# Mutating a nanobody against a Lysobacter DUF2188 protein

The target is a DUF2188 domain-containing protein from Lysobacter, and the sequence shown may be just one domain of it.

Target sequence: MLWYYVAPFVDDKWNILFEDQPRPYVYDSQEEALKAAHEAARSYTKKHKAPSGVRTREGDRWRDDGTYGED

The binder is a nanobody (VHH) of 113 residues.

Starting design: QVQLQESGGGLVQPGGSLRLSCAASGTDFKMFYMGWYRQAPGKERELVASIFSGGIAAYAESVEGRFTISRDNVKNTLYLQMNSLKPEDTAMYYCRDELRGSWGQGTQVTVSS

Predicted structure:
Amino acid sequence: MLWYYVAPFVDDKWNILFEDQPRPYVYDSQEEALKAAHEAARSYTKKHKAPSGVRTREGDRWRDDGTYGED
Amino acid sequence: QVQLQESGGGLVQPGGSLRLSCAASGTDFKMFYMGWYRQAPGKERELVASIFSGGIAAYAESVEGRFTISRDNVKNTLYLQMNSLKPEDTAMYYCRDELRGSWGQGTQVTVSS
Repeated sequence: MLWYYVAPFVDDKWNILFEDQPRPYVYDSQEEALKAAHEAARSYTKKHKAPSGVRTREGDRWRDDGTYGED
Repeated sequence: QVQLQESGGGLVQPGGSLRLSCAASGTDFKMFYMGWYRQAPGKERELVASIFSGGIAAYAESVEGRFTISRDNVKNTLYLQMNSLKPEDTAMYYCRDELRGSWGQGTQVTVSS
């Protein structure tokens, strides 16, 4: 299972991490970053026939926000 | 399991410099995605600097040009060099392993005449 992490970035922005690396885009809100992360995860599962998921920072913890390809 | 311990805080005059350290301990630790946060009295904790696996760094606008994040992967130590310090930089400073969610205990920085 591969995870996209939606994480806080500097200046109240948000970014997406995949395979321990930041993706190039920085988002103005968590909602925008989550939308993009879900699109990326869904595309990954379709292309690779492998499960993927999205996690997001919530307070001091990560929250699972959805998965693709498990069922 | 990862443990983080900050050091290097203290009292400094405006315009001065401090270097914070964050020592990481634990088996098989690697500093993939690390951050420095600060929390001033009466304010929310804010991310001021990040460093990623490839050494790419990002800074809050309020500290860019004055603060430098770096790491030593041999010593498993994260650094924050703080130059041209201002009273507004007064805060408790925390390091964090962003992927594991681990926090250090914090080190106090006070910038006052």

The site spans the target's strand residues Tyr5, Ala7, Pro8, Phe9, Val10, Asn15, Leu17, Arg57 and Trp62, and its loop residues Asp11, Asp20, Gln21, Pro22, Gly59 and Asp60. Numbering is sequential along each chain rather than by an antibody scheme.

All structures and outcomes here are computed, with a model's interface score judging each round in place of an experiment. Each round mutates the running best, beginning with the starting design, which the model cannot place reliably on the target.

## CDR1 and CDR2

Round 1 mutates the binder's tyrosine 33 to methionine, in CDR1, and the predicted effect is neutral. A flexible chain replaces an aromatic ring, but neither version has a dependable pose from which to read contacts. Tyr33 stays.

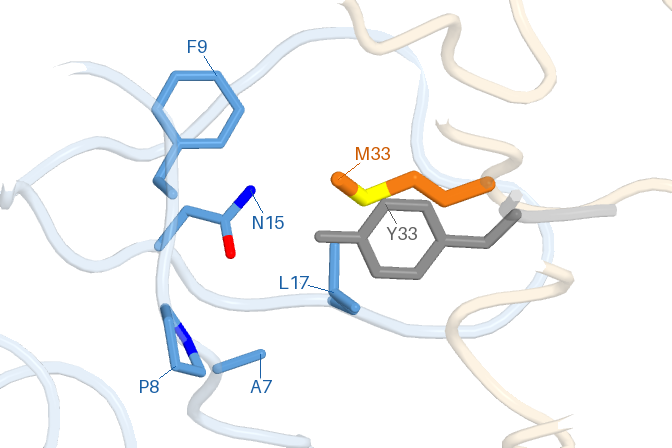
Tyrosine 33 to methionine near the target's Ala7, Pro8 and Leu17, with the old side chain gray, the new one orange and target residues blue. The close-ups each come from a single predicted structure, whose polar contacts are dashed; a bond that most other predictions lack is treated as absent in the text.

Round 2 makes two CDR2 mutations, phenylalanine 52 to isoleucine and alanine 58 to serine, which together are predicted to impair binding. One removes a ring and the other adds a hydroxyl. With the pose still uncertain, no contact explains the loss, and both are discarded.

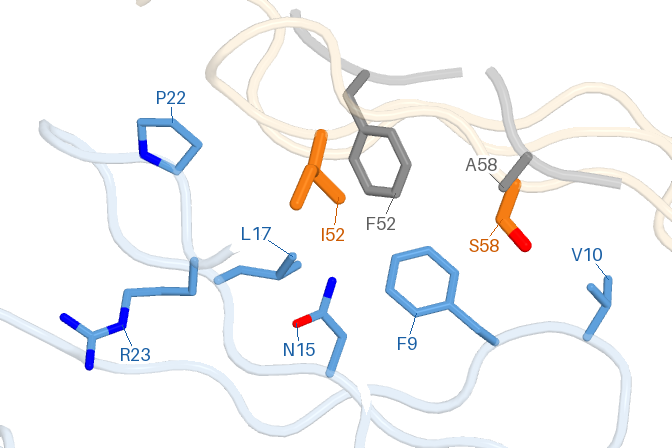
Phenylalanine 52 to isoleucine and alanine 58 to serine, with the target's Phe9, Val10, Asn15 and Leu17.

Round 3 changes phenylalanine 52 to methionine and scores about level with the start. Trading one hydrophobic side chain for a more pliable one leaves the placement unresolved, so the running best is unchanged.

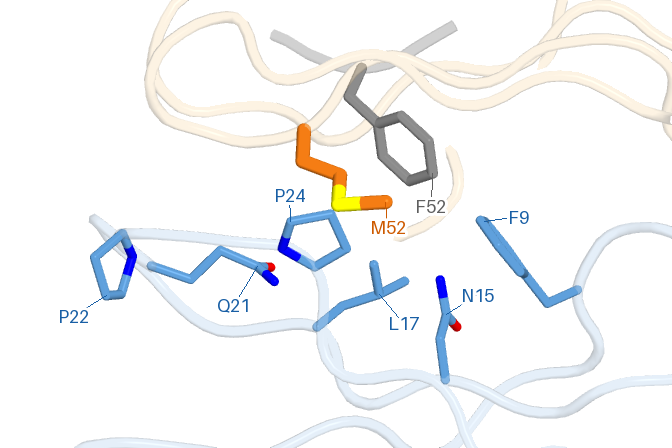
Phenylalanine 52 to methionine, with the target's Phe9, Leu17 and Pro22.

In round 4, phenylalanine 52 to isoleucine on its own makes no appreciable predicted difference and is not kept. This suggests that round 2's loss came from Ser58 or from the combination, though there is still no reliable pose to show how.

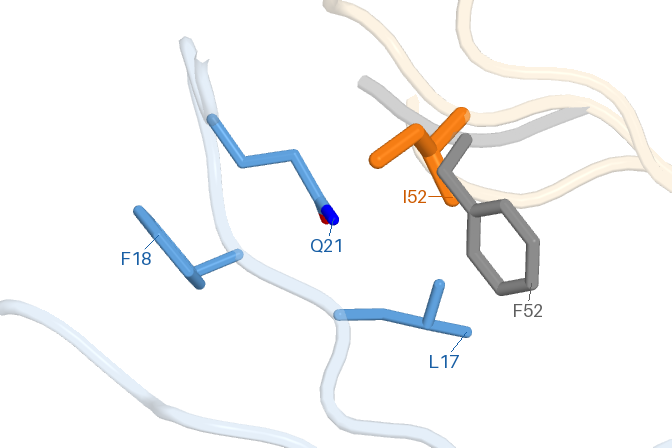
Phenylalanine 52 to isoleucine, with the old binder laid onto the new pose beside the target's Leu17, Phe18 and Gln21.

Round 5 pairs phenylalanine 52 to tyrosine with tyrosine 59 to histidine, also in CDR2, and is predicted to improve binding. A definite pose now emerges. The binder's Tyr52 lies against the target's Phe9, Leu17, Gln21 and Pro24 and forms a hydrogen bond to Asn15, which phenylalanine's side chain cannot do. His59 only grazes the target's Val10 and Asp11. The contacts point toward Tyr52, but this round cannot separate the mutations, and both enter the running best.

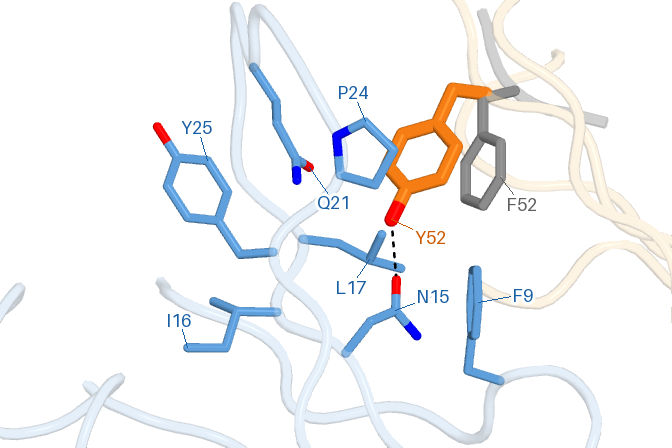
Phenylalanine 52 to tyrosine, among the target's Phe9, Asn15, Leu17, Gln21 and Pro24.

## CDR3 and the neighboring loops

Round 6 combines tyrosine 33 to phenylalanine with glycine 101 to arginine, in CDR3, for a large predicted loss. The binder's Tyr33 had rested on the target's Leu17 and hydrogen-bonded to the Pro8 backbone, while Gly101 had no consistent contact. Afterward the pose is unreliable again. Removing the hydroxyl could be responsible, as could putting a bulky, charged residue in place of a flexible glycine. Neither is kept.

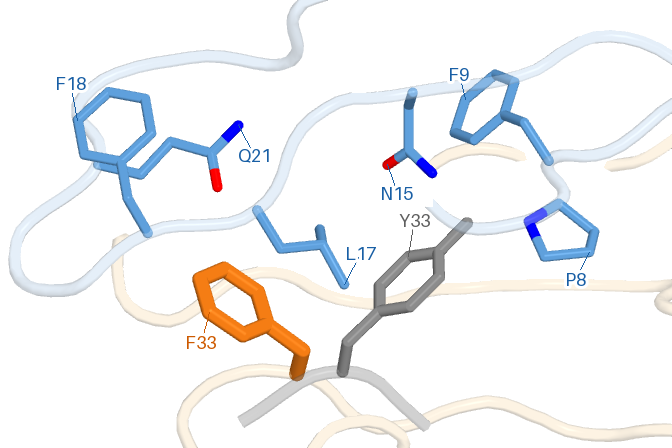
Tyrosine 33 to phenylalanine, with the target's Pro8, Phe9 and Leu17.

Round 7, glutamate 98 to isoleucine in CDR3, leaves predicted binding essentially unchanged. The binder's Glu98 had a salt bridge and a backbone hydrogen bond with the target's Arg57, whereas isoleucine merely brushes Pro8, Arg57 and Trp62. Packing also shifts in CDR1 and CDR2. Either those shifts compensate or the salt bridge is worth little, as is common for charge pairs exposed to water. Glu98 remains.

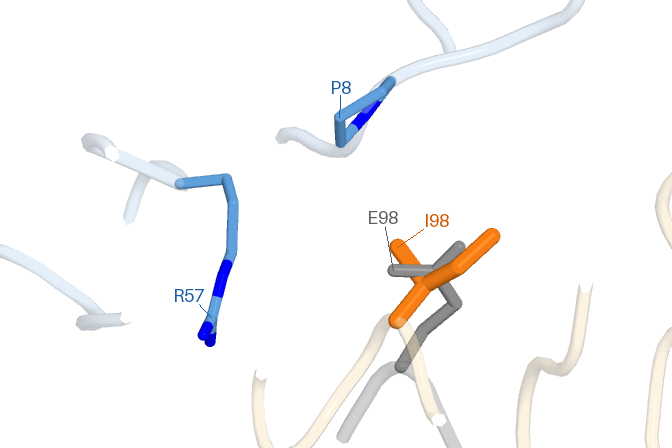
Glutamate 98 to isoleucine, beside the target's Pro8 and Arg57.

Round 8 returns to CDR2 with tyrosine 52 to methionine, which is inferior by the score. Methionine still reaches the target's Phe9, Leu17 and Pro24, but gives up the Gln21 contact and the hydrogen bond to Asn15. Hydrophobic contact alone seems insufficient here, and Tyr52 is retained.

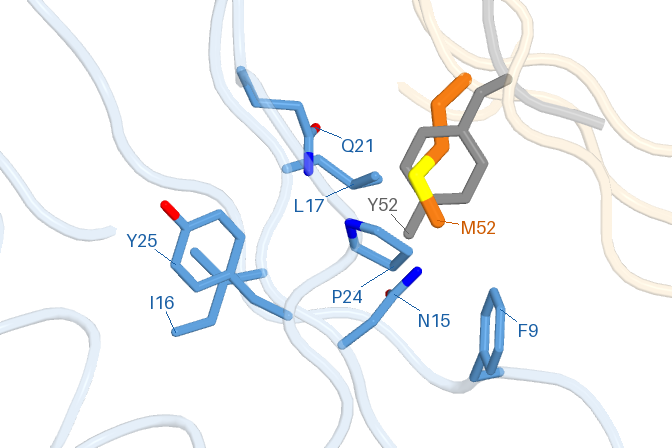
Tyrosine 52 to methionine, with the target's Phe9, Asn15, Leu17 and Pro24.

In round 9, leucine 99 to methionine in CDR3 brings a predicted gain. The binder's Leu99 sat against the target's Tyr5, with a backbone hydrogen bond to Trp62. Methionine preserves both and also packs against Trp62, plausibly because its longer, unbranched, sulfur-containing chain fits well along aromatic rings.

The rest of the interface adjusts too. The binder's Arg96 gains a hydrogen bond to the target's Gly59 backbone, its Phe32 moves from Phe18 to Asp20, and its Tyr52 leaves Gln21 and Pro24 for Pro22. Met99 joins the running best.

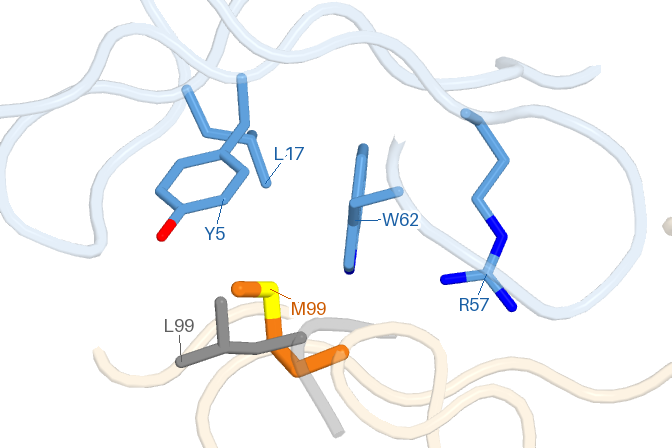
Leucine 99 to methionine, with the target's Tyr5 and Trp62.

## CDR2 along the strands and the Asp20 loop

Round 10 mutates tyrosine 52 to leucine and is predicted to impair binding severely. Leucine keeps contact with the target's Leu17 and touches Gln21, but loses Pro22 and the hydrogen bond to Asn15. Contacts made by the binder's Phe32, Arg96 and Trp103 disappear as well, suggesting that tyrosine helps seat the whole nanobody. The mutation is dropped.

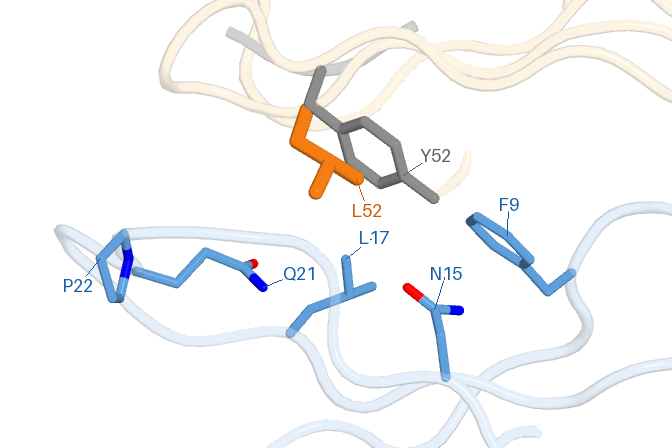
Tyrosine 52 to leucine, with the target's Asn15, Leu17, Gln21 and Pro22.

Round 11, histidine 59 to tyrosine, restores the starting residue and is superior by the score. Both side chains only skim the target's Val10 and Asp11, so local contacts do not explain the gain. Farther away, the salt bridge from the binder's Glu98 to the target's Arg57, which had lapsed, reappears. Tyr59 is carried forward, making Tyr52 the likely source of round 5's gain.

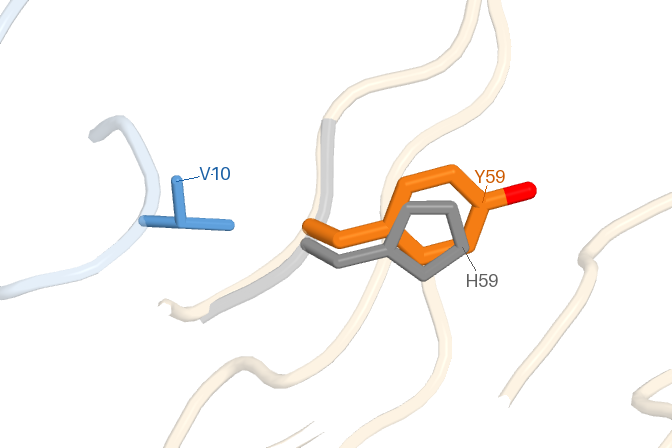
Histidine 59 to tyrosine, next to the target's Val10.

Round 12 changes glycine 54 to asparagine, in CDR2, and is expected to hurt. Glycine lay at the fringe of the target's Gln21, and asparagine makes only slight contact with Gln21 and Pro22. Meanwhile the binder's Ser53 loses its hydrogen bond to Gln21, and its Ile56 comes away from Pro22. Asparagine may disturb its neighbors while offering little in return, and Gly54 stays.

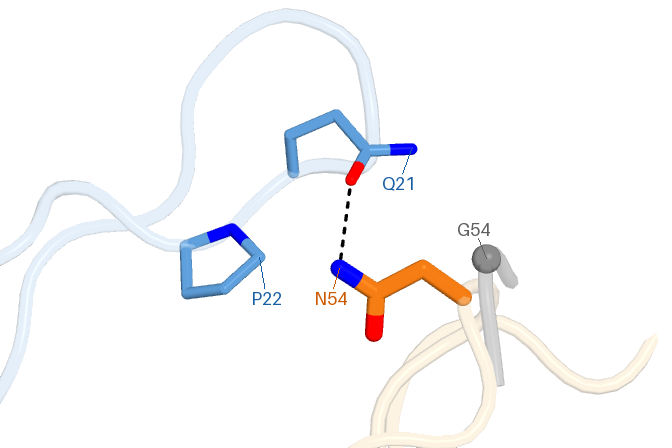
Glycine 54 to asparagine, beside the target's Gln21 and Pro22.

Round 13 makes the adjacent mutations tyrosine 52 to phenylalanine and serine 53 to glycine, and the predicted effect is strongly negative. Phenylalanine holds on to the target's Leu17 and Pro22 and adds Phe9, but cannot bond to Asn15. Serine had hydrogen-bonded to Gln21 and the Asp20 backbone, and glycine still bonds to both residues through its own backbone. The missing Asn15 bond fits rounds 8 and 10, although glycine may also loosen the loop, so the blame cannot be assigned. Both are rejected.

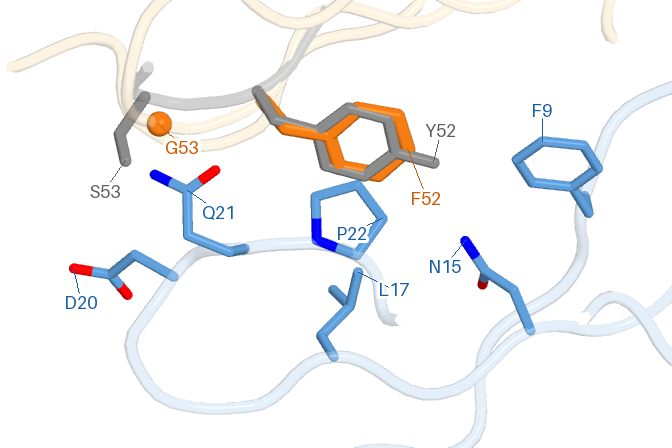
Tyrosine 52 to phenylalanine and serine 53 to glycine, with the target's Asn15, Leu17, Asp20, Gln21 and Pro22.

## CDR1, CDR2 and CDR3 at the loops and strands

Round 14 mutates phenylalanine 32 to lysine, in CDR1, and is expected to help. The binder's phenylalanine had pressed a nonpolar ring against the target's negatively charged Asp20. Lysine forms a salt bridge there, a better chemical match that probably accounts for the gain, even though the binder's Ser53 loses its hydrogen bond to Gln21. This design becomes the running best.

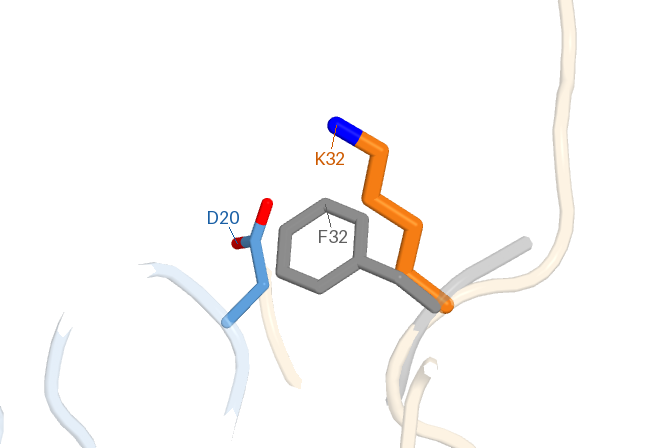
Phenylalanine 32 to lysine, facing the target's Asp20.

Round 15, alanine 58 to isoleucine in CDR2, gives a large predicted loss. The binder's alanine set its methyl group against the target's Phe9, and with isoleucine the model no longer finds a trustworthy pose. The space is probably too tight for a branched side chain. Serine here was also part of round 2's loss, consistent with a spot that prefers something small and nonpolar. Ala58 is kept.

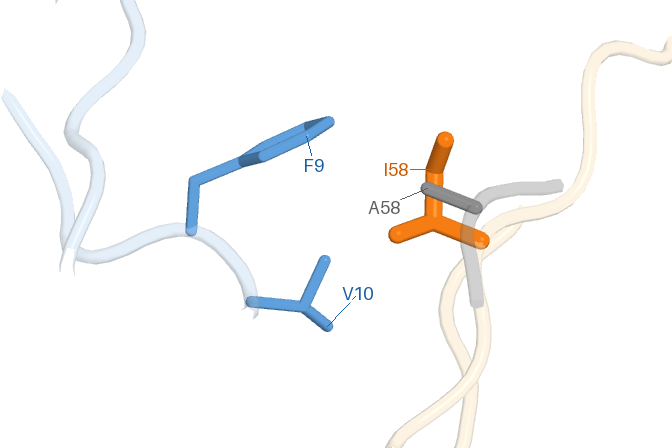
Alanine 58 to isoleucine, with the target's Phe9 and Val10.

Round 16 changes glycine 54 to lysine, with no clear predicted gain or loss. Lysine lies along the target's Gln21, which glycine hardly reached. The binder's Tyr33 also picks up Trp62, and its Ser53 bonds to the Asp20 backbone. These extra contacts do not register as an advantage, so the running best stands.

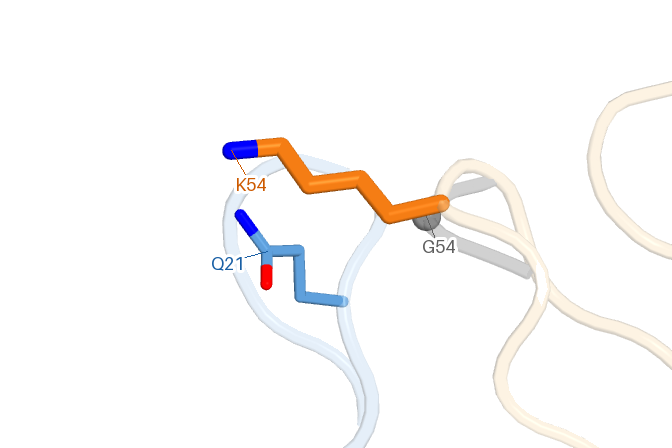
Glycine 54 to lysine, alongside the target's Gln21.

In round 17, arginine 96 to serine in CDR3 is predicted to impair binding. The binder's arginine formed a salt bridge with the target's Asp60 and a hydrogen bond to the Gly59 backbone, despite sitting near the like-charged Arg57. Serine makes no lasting contact, and new ones from the binder's Tyr33, Glu98 and Trp103 do not make up for it. Arginine's attractions apparently outweigh the nearby repulsion, and it stays.

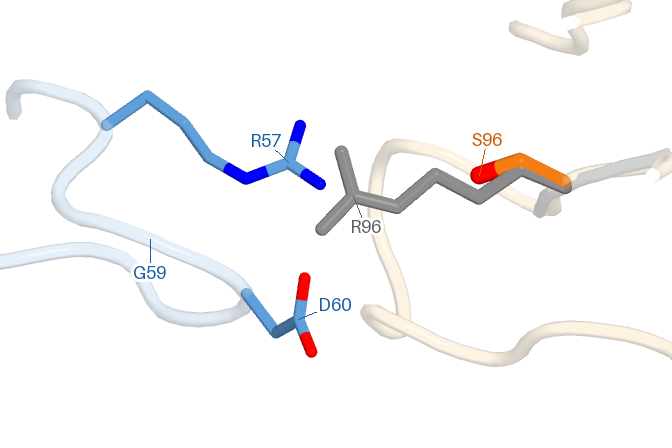
Arginine 96 to serine, with the target's Arg57, Gly59 and Asp60.

Round 18, glycine 54 to glutamine, scores much like the running best and is not adopted. Glutamine rests against the target's Gln21, as lysine did. Since both are tolerated, glycine is not essential here. Their longer chains may carry the polar tip clear of neighboring contacts in a way that asparagine's cannot.

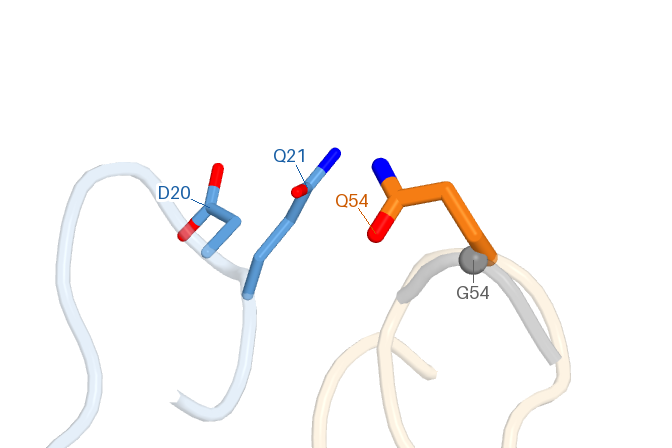
Glycine 54 to glutamine, near the target's Asp20 and Gln21.

## The whole interface

The best design overall comes from round 14. It differs from the start by phenylalanine 32 to lysine, phenylalanine 52 to tyrosine and leucine 99 to methionine. It is far superior to the start by the score, and its interface is predicted with confidence.

Final design: QVQLQESGGGLVQPGGSLRLSCAASGTDFKMKYMGWYRQAPGKERELVASIYSGGIAAYAESVEGRFTISRDNVKNTLYLQMNSLKPEDTAMYYCRDEMRGSWGQGTQVTVSS

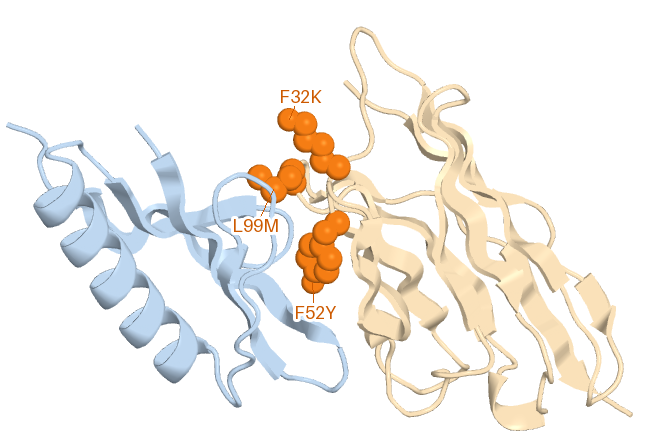
The final complex, with the target pale blue, the binder pale orange and side chains that differ from the start as orange spheres.

## What this target wants from a binder

On the target's strands, the predictions favor close hydrophobic packing with a well-placed polar group. The binder's position 52 suits tyrosine, which covers Leu17 and Pro22 while hydrogen-bonding to Asn15. Position 58 suits a small alanine against Phe9, and position 99 a flexible methionine against Tyr5 and Trp62.

At the target's acidic loops, they favor positive charge, with the binder's Lys32 paired to Asp20 and its Arg96 to Asp60 and the Gly59 backbone.

Supporting contacts in the model come from the binder's Tyr33 on Ala7 and Leu17, Ser53 on Asp20 and Ile56 on Pro22. The framework adds Leu47 against Phe9 and Val10, a backbone hydrogen bond from Glu61 to Asp11, and a hydrogen bond from Trp103 to Asp60. The binder's Glu98 holds Arg57 through its backbone, and its side chain appears replaceable. Tyrosine is favored over histidine at 59, for no evident local reason.

The predictions argue against replacing Tyr52 with a purely hydrophobic residue, putting a bulky one at 58, shortening Arg96 to serine or placing asparagine at 54. They also disfavor Phe33 with Arg101, and Phe52 with Gly53, though only as pairs. Extra contact with the target's Gln21 from position 54 brings no predicted benefit.